Researcher: The target is a DUF3253 domain-containing protein from Alphaproteobacteria: MSDEKKKTDDPIAIFILGELYGAENAVSPDALARAYYKPRAKKEDRPDAWRKYLPAVRQQALHLARTGRINIIRKGEVADPNAPIKGLFKLVIA

The starting nanobody is: EVQLLESGGGEVQPGGSLRLSCAASGFTFDGYAMSWYRQAPGKQREWVSTISILGGTHYAESVKGRFTISRDNAKNTLYLQMSSLRAEDTAVYYCAKGNPRIYYQWDSEAGYDYWGQGTLVTVKP

This is the structural model for those sequences.
Amino acid sequence: MSDEKKKTDDPIAIFILGELYGAENAVSPDALARAYYKPRAKKEDRPDAWRKYLPAVRQQALHLARTGRINIIRKGEVADPNAPIKGLFKLVIA
Amino acid sequence: EVQLLESGGGEVQPGGSLRLSCAASGFTFDGYAMSWYRQAPGKQREWVSTISILGGTHYAESVKGRFTISRDNAKNTLYLQMSSLRAEDTAVYYCAKGNPRIYYQWDSEAGYDYWGQGTLVTVKP
């Protein structure tokens, strides 16, 4: 009898964790979305096409923070991942 | 066509230094994690170091403090600066390109879709 079912991390969550390990500085969701987009870019894409990944990056960052894998940094302080988070924030490994 | 071409190998005395290069072509270099692996004669290929897309660096415990991975995205080149070399560092060193579509895990060969042919490093007594 297992939990409801065993879950694997979302590909974007795996990407976030891989980029945050070893990083000297906190990383913005924008930087992560741009990096995730880059190998998936198409020649005809508009300059802002990378933004299509931003909602998923933010969603996965919240999930990782709520499960203790990363911290969300806002105004230099660790934010409560269960509270509404407004404005700019960055990510670090927990 | 993706190509990875390692260079900079050679013979060196214990305690010496070498800098390996991997020239990359056929893909958008700065969009991928890149790694060094090595294989000593008669042994399985082992992970050495990874540099992520955003520049995070990761090292096998056996090389920490002695090796430095870096990348020059303007030149499409991956580097490995090796110092304090030891006899056990003797191996063929391989450059590997990350595959972001299958699995992103820096110390697993499954996460890489293209490999160079290698450059030999020999540390002599």

Modeller: All the structures and outcomes we discuss are computed predictions rather than measurements.

Researcher: Numbering each chain sequentially, what does G31E do? The binder's Gly31, in CDR1, only grazes the target's Lys38 and Pro39.

Modeller: It is predicted to boost binding and becomes the parent sequence. Glu31 rests against Lys38 and the pose shifts: binder Asp30 loses its packing and salt bridge with Lys38, while binder His58 gains a hydrogen bond to the target's Gly18 backbone. The benefit may come from that rearrangement.

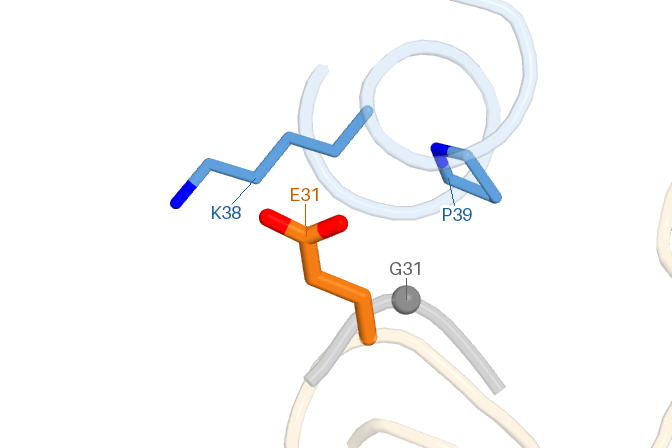
G31E beside target Lys38 and Pro39, with the old residue gray, the new one orange and the target's residues blue. Each close-up shows one of several predicted models, with close polar atoms joined by dashes; a bond that most other predictions lack is treated as absent in the text.

Researcher: And E31L, replacing that glutamate against Lys38?

Modeller: Predicted binding holds level, so Glu31 stays. Leucine also lies against Lys38, suggesting that the charge is dispensable.

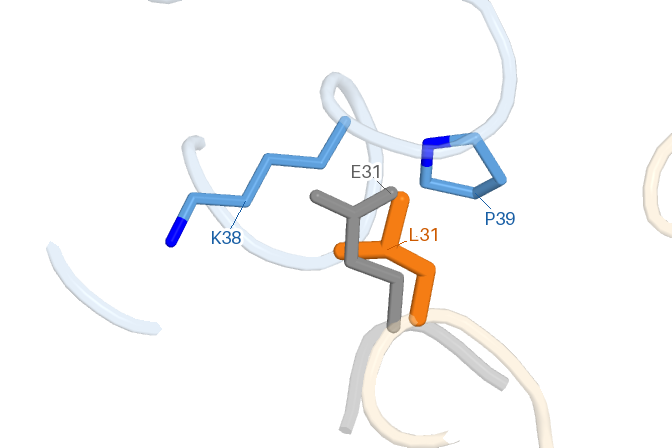
E31L beside target Lys38 and Pro39.

Researcher: In CDR2, Ile53 touches target Ala35, and its backbone hydrogen-bonds to target Glu19. What about I53L?

Modeller: This mutant is predicted to diminish binding greatly. The hydrogen bond survives and binder Trp106 gains contact with target Leu17, but the Ala35 contact goes. Isoleucine's branching near the backbone may fit better.

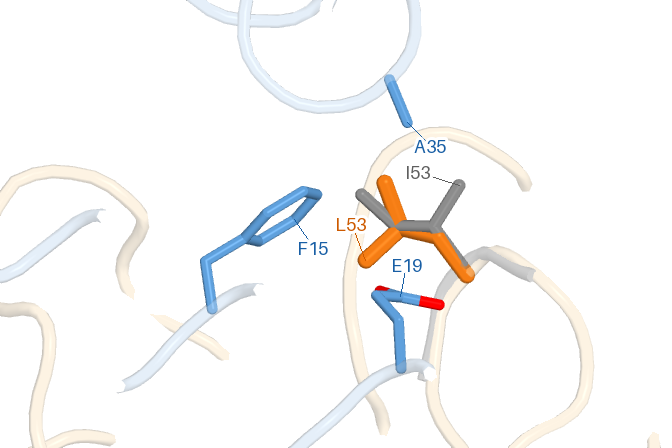
I53L with target Phe15, Glu19 and Ala35.

Researcher: Asp107 in CDR3 has no lasting target contact. Does D107F matter?

Modeller: Expected binding is about the same, and the change is not kept. Phenylalanine finds no stable partner either, although binder Tyr103 now meets target Phe15.

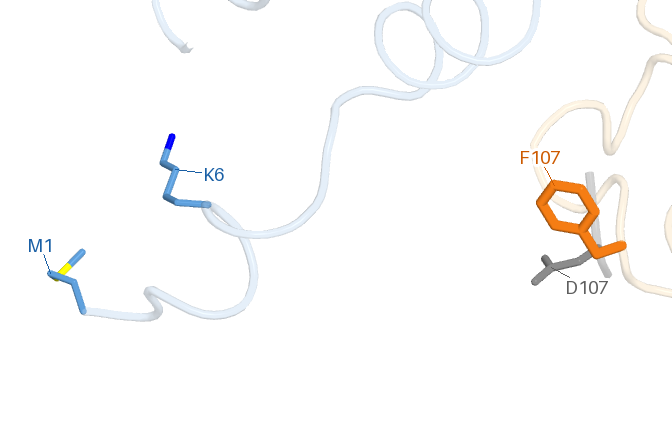
D107F with target Met1 and Lys6.

Researcher: What about Y59M in CDR2, where the tyrosine just brushes target Met1?

Modeller: It leaves predicted binding essentially unchanged. Methionine makes no sustained contact, so the position seems peripheral.

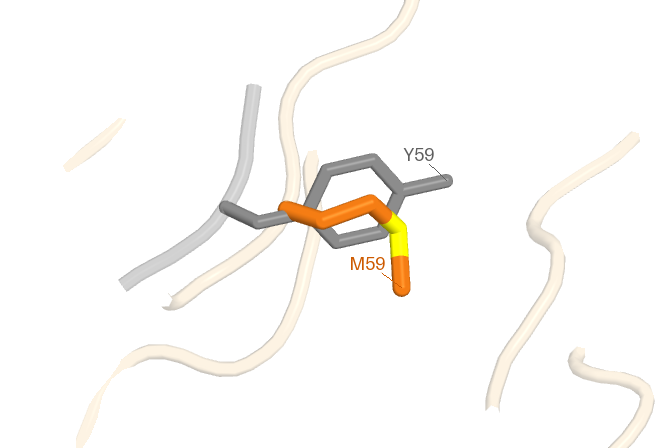
Y59M, with no target residue near enough to draw.

Researcher: And D107N, neutralizing the binder's unengaged aspartate?

Modeller: No real difference in binding is predicted. Asparagine also stays free of the target, which probably explains the indifference.

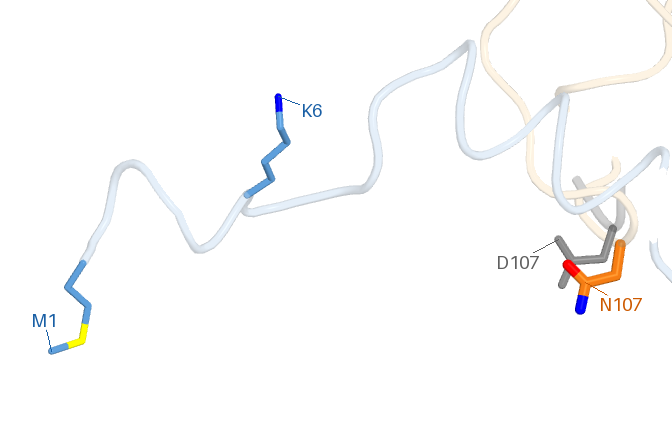
D107N with target Met1 and Lys6.

Researcher: How does Y59I fare, replacing the tyrosine that skims Met1?

Modeller: Modelled binding is similar, so Tyr59 remains. Isoleucine has no persistent contact, and that faint touch apparently matters little.

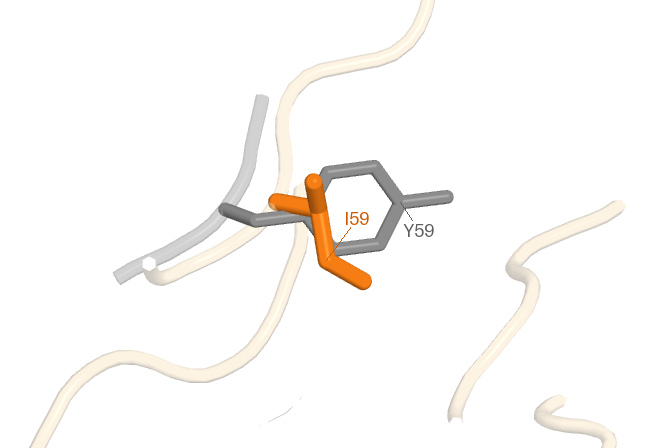
Y59I, with no target residue within drawing range.

Researcher: Tyr32 in CDR1 leans on target Pro39. What happens with Y32A?

Modeller: Binding is predicted to hold steady, and the parent sequence stands. Alanine loses Pro39, and binder Pro100 loses its backbone hydrogen bond to target Arg40. A new salt bridge from binder Glu31 to Lys38 may compensate.

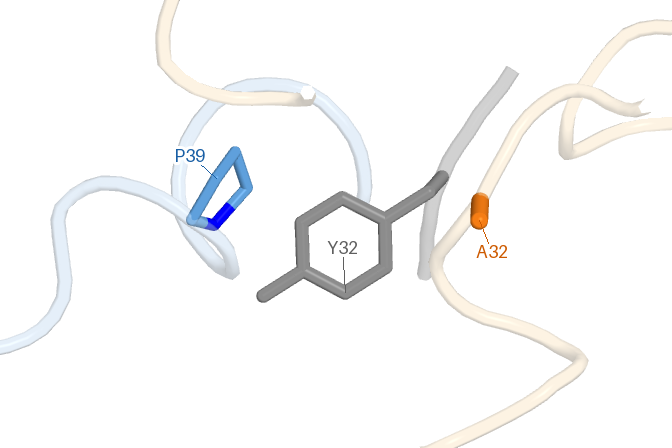
Y32A beside target Pro39.

Researcher: Besides bonding to Arg40, Pro100 in CDR3 sits against Pro39. What does P100W do?

Modeller: It is predicted to boost binding greatly and is carried forward. Tryptophan has no stable target contact, and binder Tyr32 loses Pro39. However, binder Tyr103 now lies against target Phe15 and Gly18 and hydrogen-bonds to Glu19. Removing the rigid proline may let the loop position Tyr103 better.

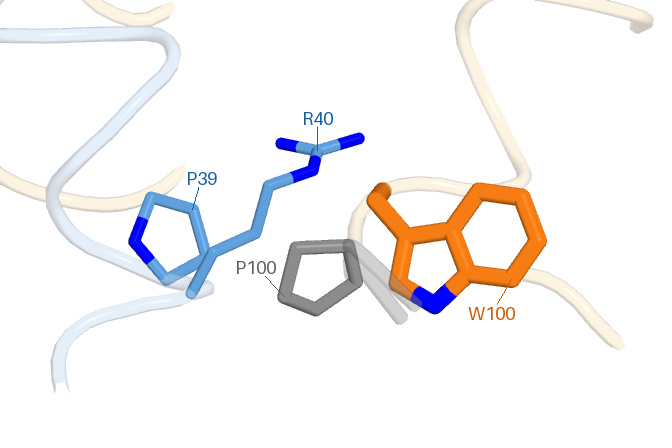
P100W with target Pro39 and Arg40.

Researcher: In this parent sequence, binder Ile53 shows only its backbone bond to Glu19. What about I53N?

Modeller: That is predicted to diminish binding sharply. Asparagine keeps the bond, but binder Gly56 loses its backbone-to-backbone bond with Glu19. Since leucine also fares poorly, isoleucine's particular shape probably helps seat CDR2.

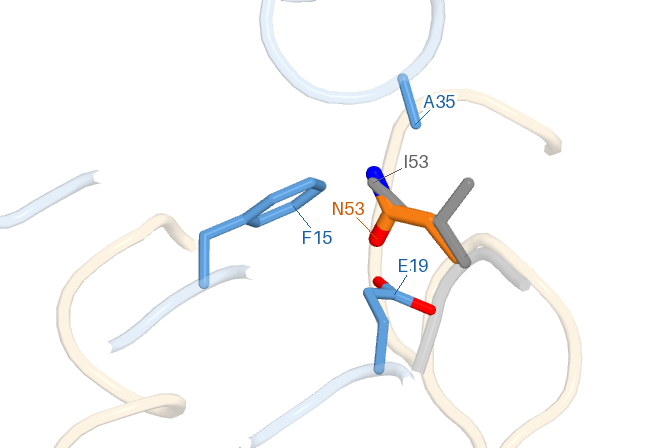
I53N with target Phe15, Glu19 and Ala35.

Researcher: Next door, Leu54 nestles among target Glu19, Ala31, Leu32 and Ala35, with a backbone hydrogen bond to Glu19. And L54V?

Modeller: Valine is predicted to diminish binding severely. No reliable pose emerges, so its contacts are unknown. It may be too short to reach this largely nonpolar helical patch.

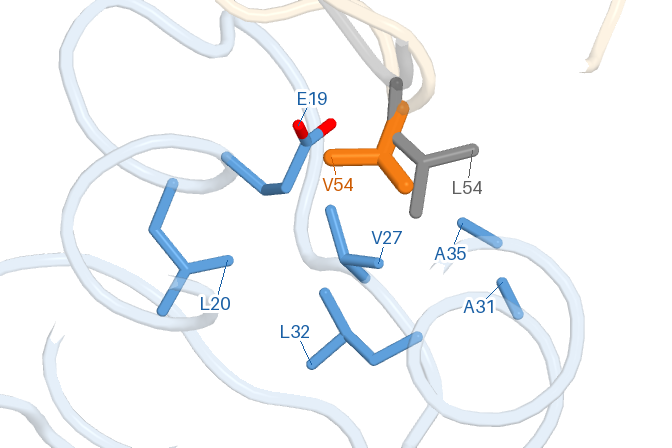
L54V with target Glu19, Ala31, Leu32 and Ala35.

Researcher: What of G56N, at the CDR2 glycine whose backbone pairs with that of Glu19?

Modeller: The change is predicted to diminish binding greatly, and the binder's placement becomes uncertain. The loop may need glycine's flexibility or lack room for a side chain.

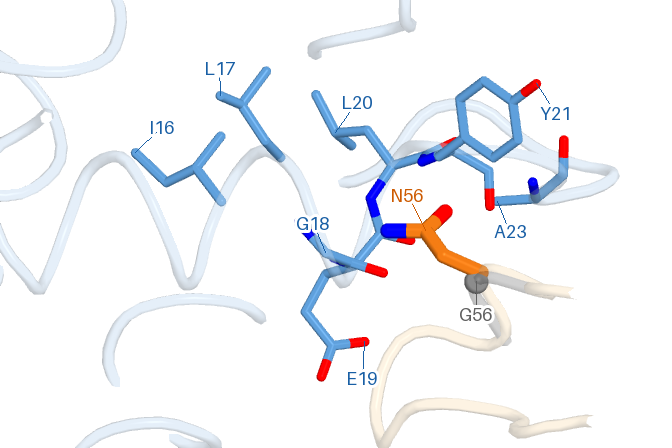
G56N laid onto the parent sequence's pose, near target Gly18, Glu19, Leu20 and Tyr21.

Researcher: W100S/Y104G alters CDR3 twice. Trp100 has no firm contact, while Tyr104 rests on target Ile14. What follows?

Modeller: Together they are predicted to boost binding, and both enter the parent sequence. Ser100 only grazes Arg40, and Gly104 only grazes Ile14. These contacts don't explain the gain, and neither change can be credited alone.

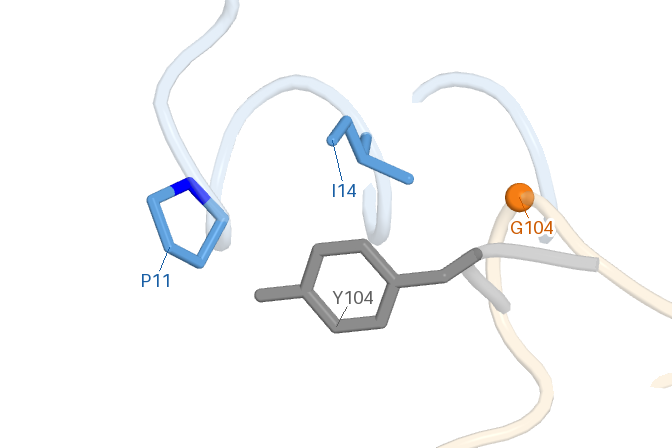
Y104G with target Pro11 and Ile14.

Researcher: How about E31W/L54R? Binder Glu31 touches Lys38, and Leu54 still contacts Glu19, Ala31, Leu32 and Ala35.

Modeller: The pair is predicted to diminish binding heavily, leaving no trustworthy pose. A charged arginine in leucine's mostly nonpolar site is a plausible cause, though the bulky tryptophan could contribute.

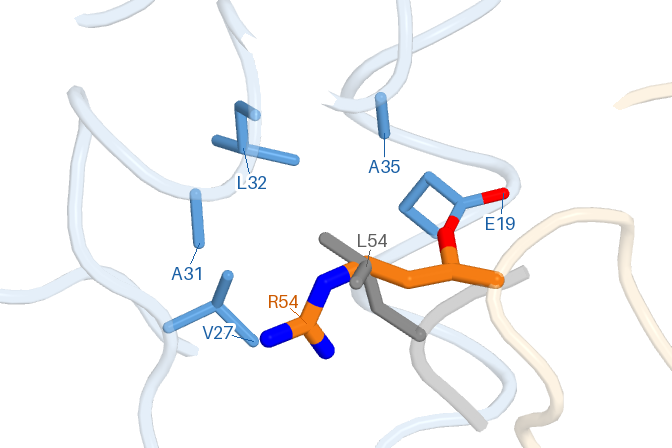
L54R with target Glu19, Val27, Ala31, Leu32 and Ala35.

Researcher: Ser52 in CDR2 touches Glu19 and hydrogen-bonds to it. What does S52L do?

Modeller: It is predicted to diminish binding. Leucine contacts Gly18 and Glu19 without that bond, and binder Tyr103 loses Gly18. Elsewhere, binder Leu54 reaches target Val27, binder Ser100 meets Pro39, and the binder's Gly55 backbone bonds to Glu19. These additions apparently cannot replace a small, well-placed hydroxyl.

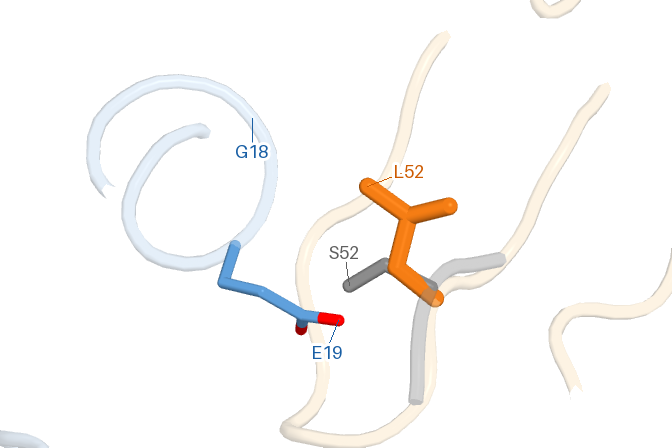
S52L beside target Gly18 and Glu19.

Researcher: And H58N/Y103H? Binder His58 bonds to the Gly18 backbone and lies against target Gly18 and Tyr21. Binder Tyr103 covers Phe15, Gly18 and Glu19, and bonds to Glu19.

Modeller: This mutant is predicted to diminish binding greatly. Asn58 scarcely reaches Tyr21, and His103 keeps only Phe15. Binder Ile53 loses Ala35 and binder Thr57 loses its bond to the target's Gly22 backbone, although Ser100 gains a backbone bond to Arg40. The smaller side chains probably cannot span the same surface, but their effects can't be separated.

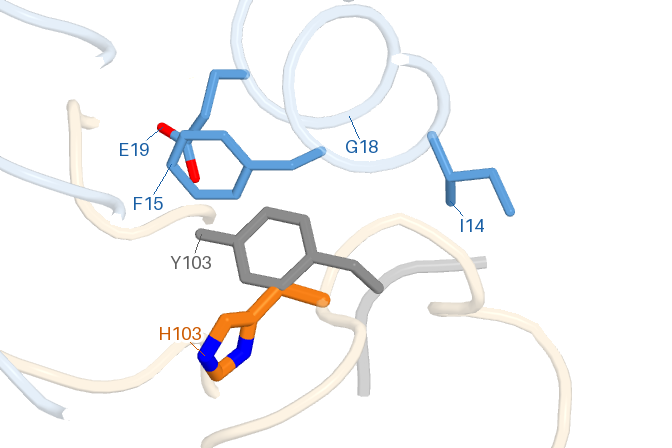
Y103H with target Ile14, Phe15, Gly18 and Glu19.

Researcher: Which design comes out best overall?

Modeller: The one carrying G31E/P100S/Y104G, a combination predicted to boost binding greatly over the start, with a confidently modelled interface: EVQLLESGGGEVQPGGSLRLSCAASGFTFDEYAMSWYRQAPGKQREWVSTISILGGTHYAESVKGRFTISRDNAKNTLYLQMSSLRAEDTAVYYCAKGNSRIYGQWDSEAGYDYWGQGTLVTVKP

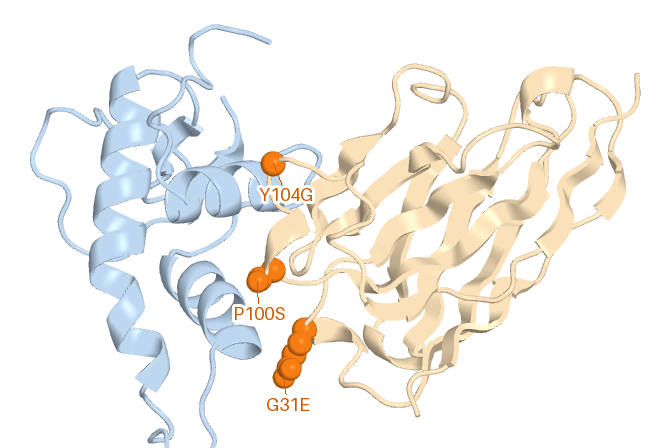
The final complex, with the target pale blue, the binder pale orange and side chains that differ from the start as orange spheres.

Researcher: What does this target want from a binder?

Modeller: The predictions favor hydrogen bonds around target Glu19, made by the binder's small polar Ser52, its aromatic Tyr103, and the backbones of Ile53, Leu54 and Gly56. Binder Thr57 and His58 extend the network to the target backbone at Gly18, Tyr21 and Gly22, while Tyr103 and Trp106 cover Gly18. Against the target helix bearing Ala31, Leu32 and Ala35, they favor exact hydrophobic shapes: isoleucine at binder position 53 and leucine at 54.

They also prefer glutamate or leucine over glycine at binder position 31, and replacing proline at 100. Positions 32, 59 and 107 tolerate the changes tried. They argue against reshaping 53 or 54, adding bulk at 52 or 56, and shrinking 58 and 103 together.